# Side-chain swaps in a nanobody against an AsnC family protein

The target is an AsnC family protein from Rhodobacterales, possibly just one domain of it: MTCVFIQIRCAPGKTYQVADALSLKEVHSEMYSTSGDFDLLLKIYVPEGKDVGRYINELIGPIEGIQRTLTTLTFSAF

The starting binder is a nanobody (VHH): EVQLVESGGGLVQPGGSLRLSCTASGMKSDNYDMGWYRQAPGNQRELAATIYNDGDTDYADSVKGRFTISRDKNTVYLQMNSLKPEDTAVYYCHLDLLIRGYEYETYWGQGTQVTVSS

Residues are numbered sequentially along each chain, without an antibody numbering scheme. All structures and effects on binding here come from a prediction model, not from the bench.

The site spans a target strand (Gln67 to Leu73), a helical stretch containing Arg54, and the loop between them. The binder's CDR3 pairs with the strand through backbone hydrogen bonds, and its CDR2 faces target Arg54. Framework residues Tyr37 and Arg45 meet target Gly61, Pro62 and Glu64.

Every swap is in the binder. Each mutant is built from and compared with the reference, the best design so far.

## 1. Tyr102→Phe

Tyr102 in CDR3 lies against target Thr71 and Leu73 and makes a backbone hydrogen bond with Thr71. The swap is predicted to be neutral and is not kept. Phenylalanine preserves these contacts, so the hydroxyl seems dispensable.

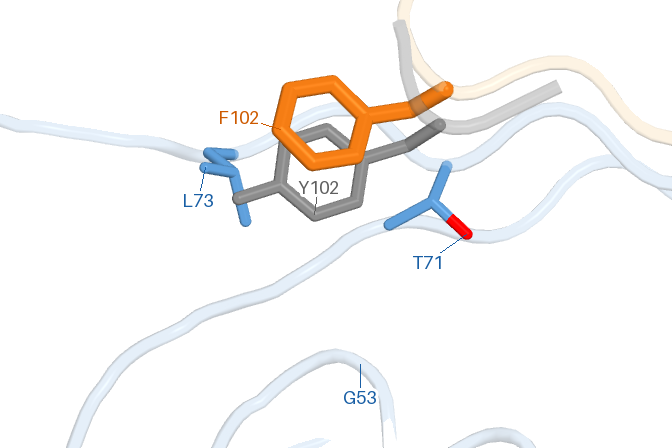
Tyr102→Phe beside target Gly53, Thr71 and Leu73, with the old side chain gray, the new one orange and target residues blue. Only one of the repeated predictions is pictured each time, with dashes for its possible hydrogen bonds; the text follows the consensus of the predictions, so the two can differ.

## 2. Asp33→Ala

Asp33 in CDR1 has no lasting contact with the target. Computed binding stays about level, and the reference stands. Alanine makes no regular contact either, although the binder repositions: its Glu1 pairs with target Arg9, while its Arg45 leaves target Glu64. Gains and losses may cancel.

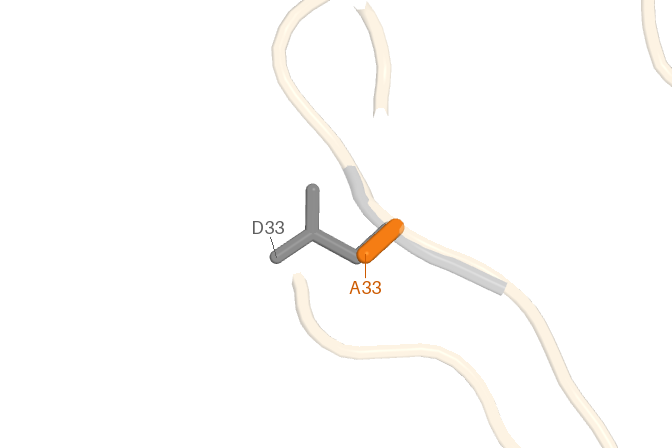
Asp33→Ala, with the old binder overlaid on the new pose and no target residue near enough to draw.

## 3. Thr106→Phe

Thr106 in CDR3 contributes only a backbone hydrogen bond to target Gln67. Computed binding goes up sharply, and this mutant becomes the reference.

Phenylalanine keeps that bond and settles among target Asn57, Ile60, Ile66 and Thr69. The ring probably covers a largely nonpolar patch between helix and strand that threonine is too short to fill. Elsewhere, binder Asp54 gains a salt bridge to target Arg54, and binder Glu105 loses its bridge to target Arg9.

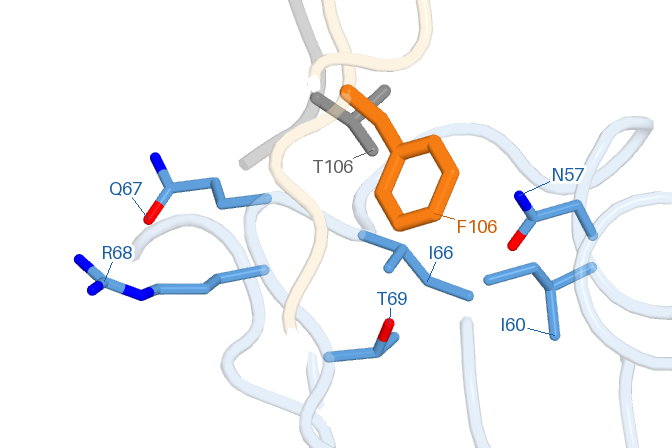
Thr106→Phe among target Asn57, Ile60, Ile66, Gln67, Arg68 and Thr69.

## 4. Glu103→Gly and Tyr104→Met

In CDR3, Glu103 forms a salt bridge with target Arg68 and touches Leu70, while Tyr104 bonds to target Thr69 backbone to backbone. Together the swaps are expected to hurt, and both are dropped.

Glycine loses the bridge, methionine moves its backbone bond to target Thr71, and the binder sits differently. The strand pairing appears to slip, but neither swap can be blamed individually.

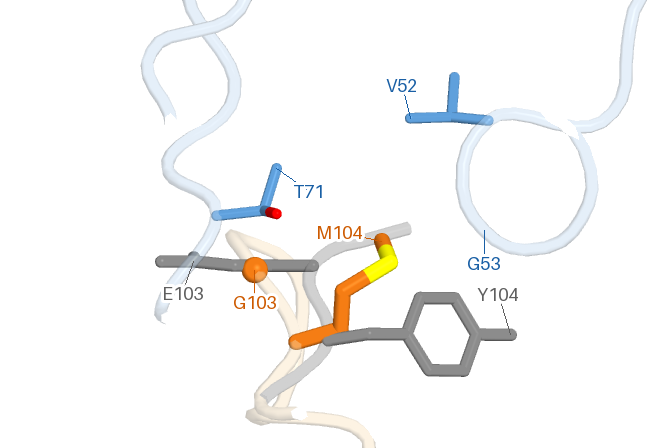
Glu103→Gly and Tyr104→Met near target Val52, Gly53 and Thr71, with the old binder overlaid on the new pose.

## 5. Glu105→Pro

Glu105 in CDR3 rests against target Arg68 and pairs with its charge. By the model, the mutant is far less likely to bind, so it is discarded. No reliable placement emerges, leaving no contacts to read. Proline removes the charge and constrains the backbone, plausibly disrupting the strand pairing.

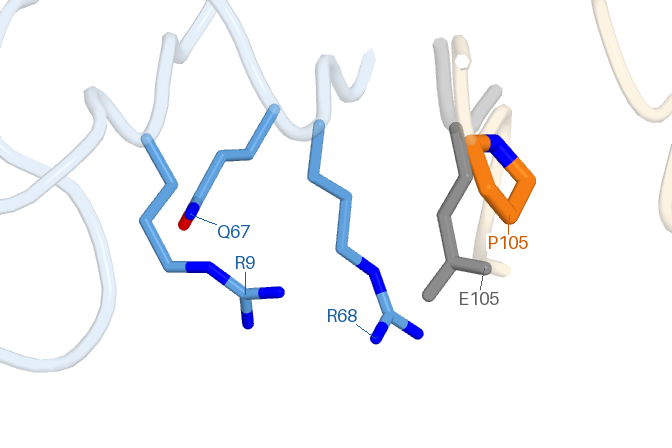
Glu105→Pro overlaid on the earlier design's pose, near target Arg9, Gln67 and Arg68.

## 6. Tyr104→Ile

Tyr104 holds the middle of the CDR3 pairing through its backbone bond to target Thr69. The swap is predicted to be strongly deleterious, and tyrosine stays.

Isoleucine keeps the bond, but binder Asp54 loses target Arg54 and binder Phe106 loses target Asn57. Tyrosine may help seat the loop, though the contacts do not explain so large a drop.

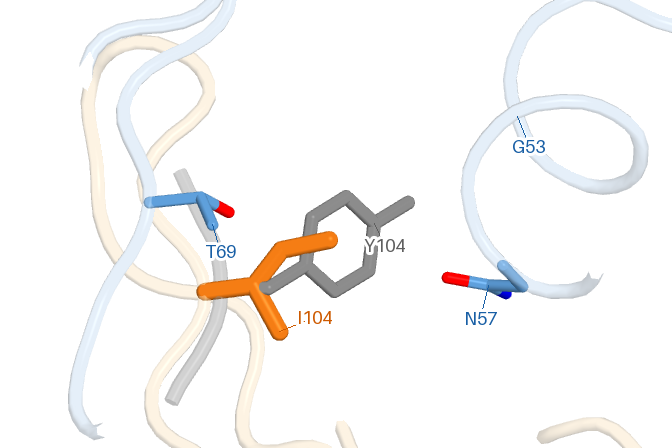
Tyr104→Ile near target Gly53, Asn57 and Thr69.

## 7. Tyr102→Glu

The ring of Tyr102 covers target Thr71 and Leu73. With this swap computed binding goes down steeply, and the reference is unchanged. Glutamate retains the Thr71 contacts but loses Leu73. Since phenylalanine is tolerated, this spot probably favors a nonpolar surface over a charge.

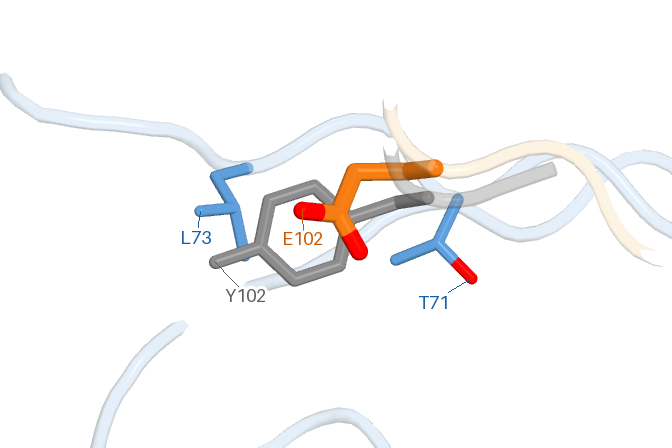
Tyr102→Glu beside target Thr71 and Leu73.

## 8. Tyr102→Leu and Phe106→Gly

These CDR3 rings flank the paired segment, Tyr102 on target Thr71 and Leu73, and Phe106 on the patch around target Ile60 and Ile66. The pair is expected to hurt badly and is set aside.

Leucine keeps tyrosine's contacts, whereas glycine retains only the backbone bond to target Gln67. The emptied patch is the likelier cause, although neither swap is tested alone.

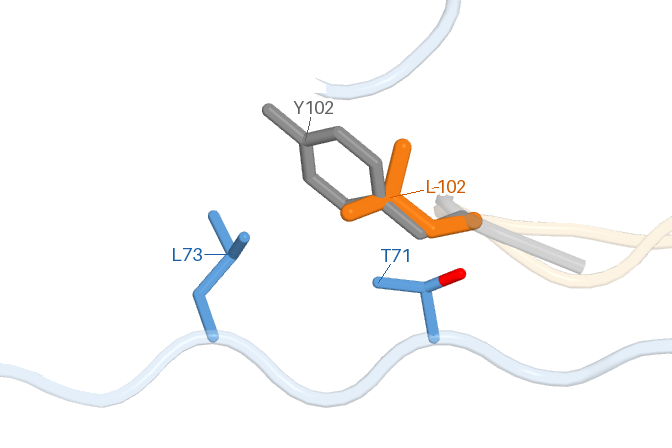
Tyr102→Leu beside target Thr71 and Leu73.

## 9. Asp54→Tyr

Binder Asp54 in CDR2 forms a salt bridge with target Arg54. The model rates the mutant less likely to bind, so aspartate remains. Tyrosine finds no lasting partner, suggesting that the negative charge is what suits this position.

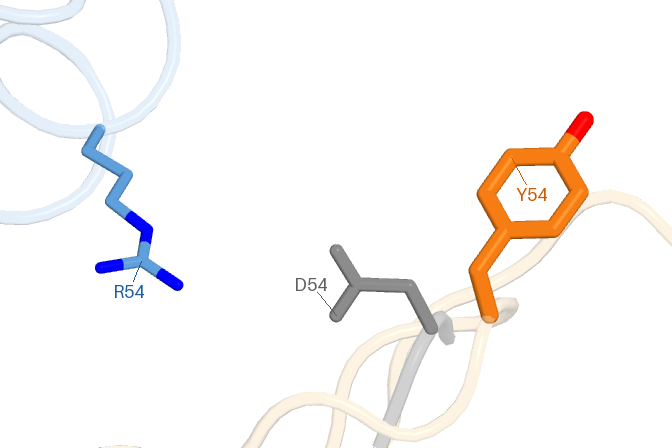
Binder Asp54→Tyr near target Arg54.

## 10. Tyr104→Phe

This swap removes just the hydroxyl from Tyr104, whose backbone pairs with target Thr69. Computed binding goes down, and the swap is not kept.

The backbone bond survives, but the salt bridge from binder Asp54 to target Arg54 goes, as with isoleucine. The hydroxyl seems to matter here, though no contact shows why.

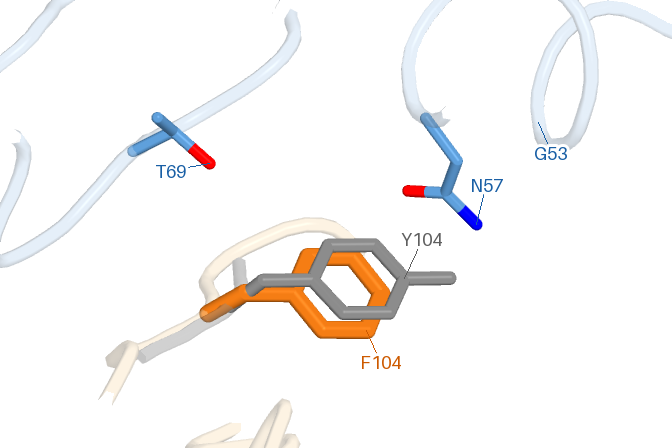
Tyr104→Phe near target Gly53, Asn57 and Thr69.

## 11. Tyr104→Thr

A small, polar, strand-favoring residue replaces Tyr104 opposite target Thr69. The change is predicted to be deleterious and is dropped.

The backbone bond again persists, while binder Arg45 loses target Glu64. Neither a ring alone nor a hydroxyl on a short side chain replaces tyrosine, so its full shape may be needed.

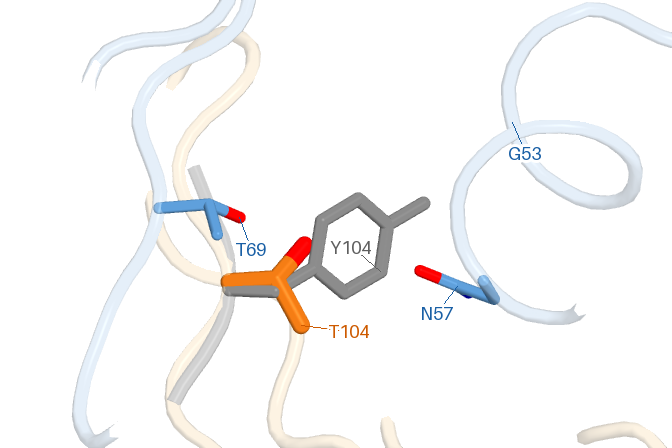
Tyr104→Thr near target Gly53, Asn57 and Thr69.

## 12. Asp96→Asn

Asp96, at the base of CDR3, only grazes target Asn57. The swap is expected to help, and the mutant becomes the reference.

Asparagine's contact is just as light, so the contacts offer no explanation. A neutral amide may be easier than a charge to bury at the interface.

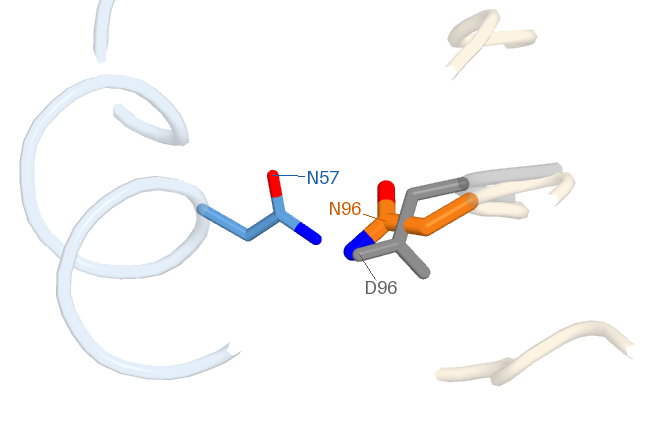
Asp96→Asn near target Asn57.

## 13. Glu103→Tyr

Glu103 pairs with target Arg68 and lies against Leu70. The mutant is much less likely to bind, by the model, and goes no further.

Tyrosine keeps Leu70 but cannot form the salt bridge. The binder moves, and its Asp54 and Asp56 both lose target Arg54. The pose also changes in the Gly103 mutant, suggesting that this acid helps hold the binder in place.

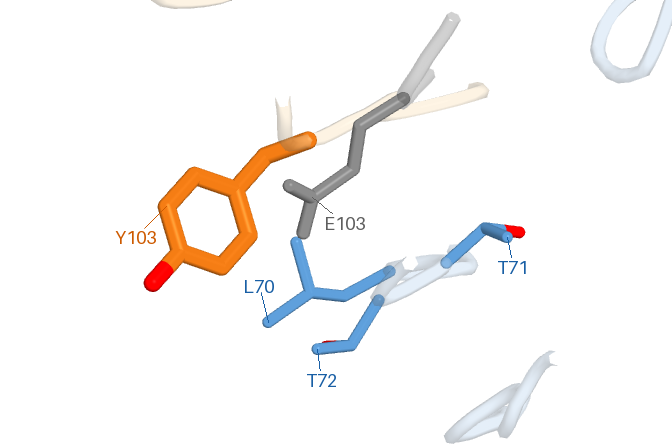
Glu103→Tyr near target Leu70, Thr71 and Thr72, with the old binder overlaid on the new pose.

## 14. Phe106→Gln

Phe106 now touches target Asn57, Ile60, Ile66, Arg68 and Thr69. Computed binding goes down with this swap, so phenylalanine stays.

Glutamine keeps the backbone bond but lies only against target Ile66 and Gln67. A flexible polar chain probably covers the patch less well. Binder Glu105 regains target Arg9, without making up the difference.

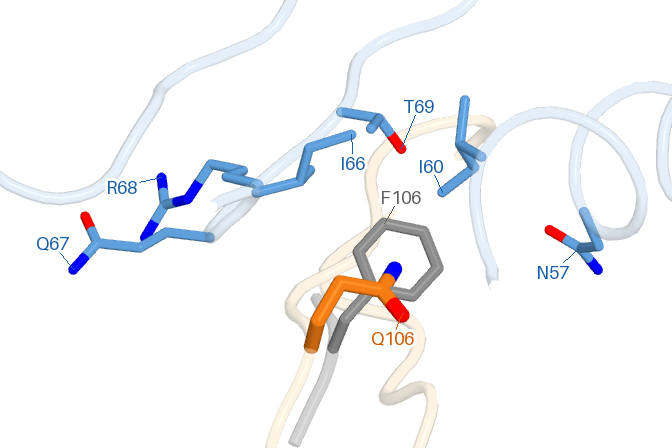
Phe106→Gln among target Asn57, Ile60, Ile66, Gln67, Arg68 and Thr69.

## 15. Ile99→Val

Ile99 in CDR3 brushes target Arg68. Shortening it is predicted to make little difference, and the reference is retained. Valine makes the same glancing contact, so the extra carbon apparently adds little.

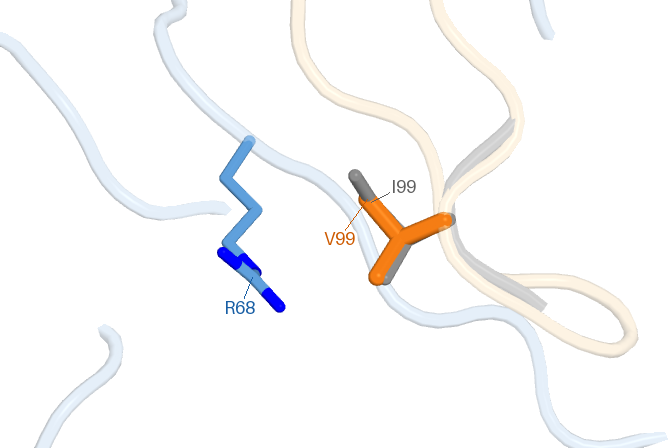
Ile99→Val near target Arg68.

## 16. Ser29→Tyr and Asp33→Ala

Neither of these CDR1 residues is in regular contact with the target. The pair is predicted to be beneficial, and both swaps enter the reference.

Tyr29 only skims target Arg68, and Ala33 skims target Asn57. The firmer gains are nearby: binder Tyr32 meets target Gly53, and binder Tyr52 leans on and hydrogen-bonds to target Asn57. The swaps may let these neighbors settle closer. Ala33 alone is neutral in mutant 2, but that background differs, so the credit cannot be divided.

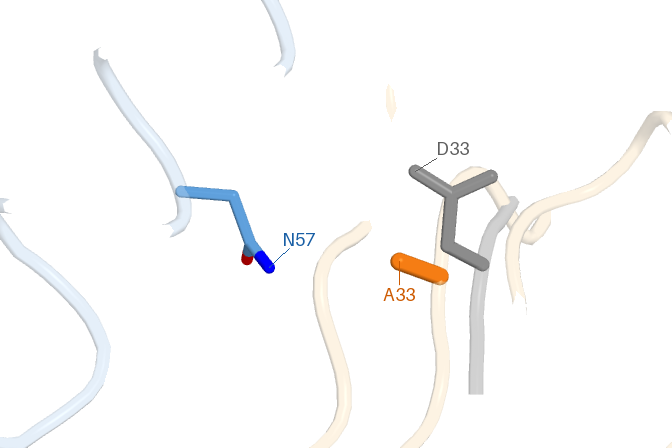
Asp33→Ala near target Asn57.

## 17. Ala33→Trp and Asp56→Ser

Ala33 in CDR1 sits lightly by target Asn57, and binder Asp56 in CDR2 forms a salt bridge with target Arg54. Computed binding goes down by a wide margin, and neither swap is kept.

Tryptophan presses against target Gly53 and Asn57, while binder Tyr32 and Tyr52 lose their contacts with those residues. Serine offers target Arg54 only a hydrogen bond. Crowding, the lost charge or both could be responsible.

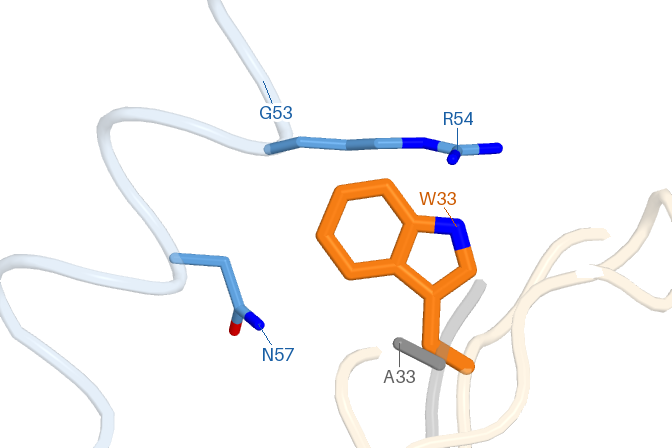
Ala33→Trp near target Gly53, Arg54 and Asn57.

## 18. Asn96→Asp and Phe106→His

In the current reference, Asn96 hydrogen-bonds to target Asn57, and Phe106 covers target Ile60, Ile66, Arg68 and Thr69. These CDR3 swaps are expected to hurt greatly and are discarded.

Aspartate loses the hydrogen bond, and histidine gains one to target Thr69 but leaves Ile66. Binder Tyr32 and Tyr52 also lose target Gly53 and Asn57. Mutants 12 and 14 suggest that both the restored charge and the more polar ring contribute.

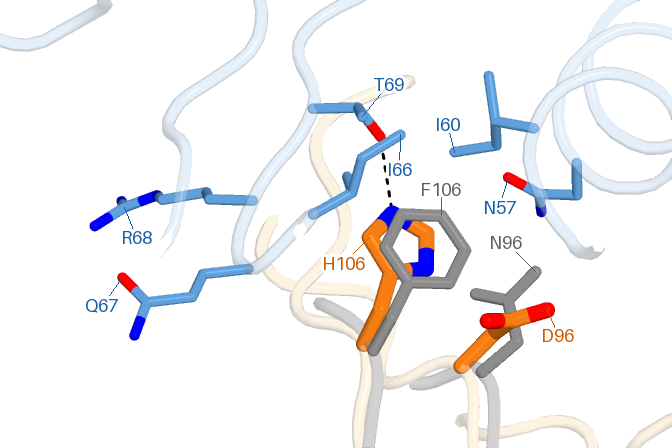
Asn96→Asp and Phe106→His among target Asn57, Ile60, Ile66, Gln67, Arg68 and Thr69.

## 19. Glu105→Asn

Glu105 makes a salt bridge with target Arg68. By the model, this mutant is less likely to bind, and glutamate stays.

Asparagine only brushes target Gln67 and Arg68, and binder Ile99 loses its contact with that arginine. The acid's charge and reach probably matter, with proline's larger penalty reflecting added backbone strain.

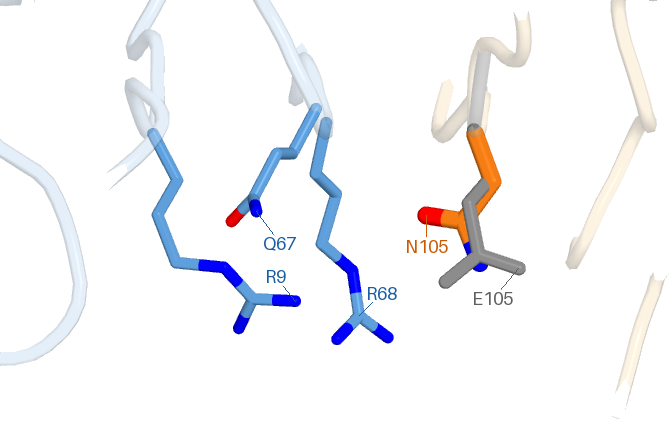
Glu105→Asn near target Arg9, Gln67 and Arg68.

## What this target wants from a binder

The best design is mutant 16, carrying Ser29→Tyr, Asp33→Ala, Asp96→Asn and Thr106→Phe. The model rates it far more likely to bind than the starting nanobody and is confident in its interface.

Its sequence is: EVQLVESGGGLVQPGGSLRLSCTASGMKYDNYAMGWYRQAPGNQRELAATIYNDGDTDYADSVKGRFTISRDKNTVYLQMNSLKPEDTAVYYCHLNLLIRGYEYEFYWGQGTQVTVSS

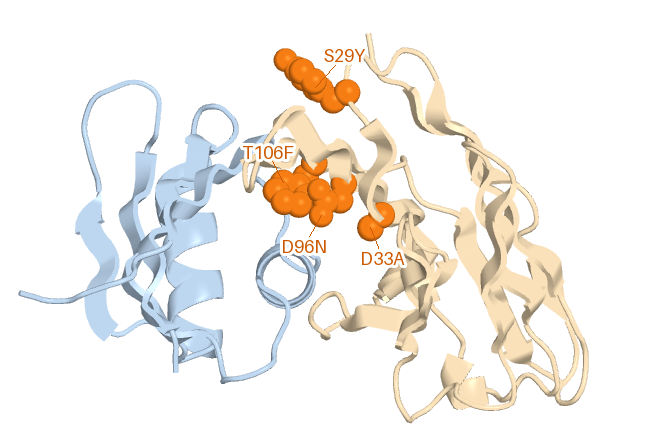
The final complex, with the target pale blue, the binder pale orange and side chains that differ from the start as orange spheres.

The predictions favor a CDR3 that pairs its backbone with target Gln67, Thr69 and Thr71 while alternating aromatic and acidic side chains. Binder position 106 does best with phenylalanine over target Ile60 and Ile66, the source of the largest predicted gain. Position 104 favors tyrosine specifically, which in the final design lies against target Gly53 and Ile56. Position 102 accepts tyrosine or phenylalanine beside target Leu73. Between these rings, Glu103 and Glu105 both engage target Arg68.

Along the helix, the predictions favor aspartate at binder 54, and perhaps 56, opposite target Arg54. Neutral Asn96 and Tyr52 hydrogen-bond to target Asn57, and Tyr29 with Ala33 is favored as a pair. Framework Tyr37, Arg45 and Trp108 meet the target from Gly61 to Glu64, but are untested.

The model disfavors small or polar residues at 106, a negative charge at 96 or 102, proline within the paired strand, and removing the acids at 54, 103 or 105. Bulk at 33 is also suspect, though it is tried only alongside another swap.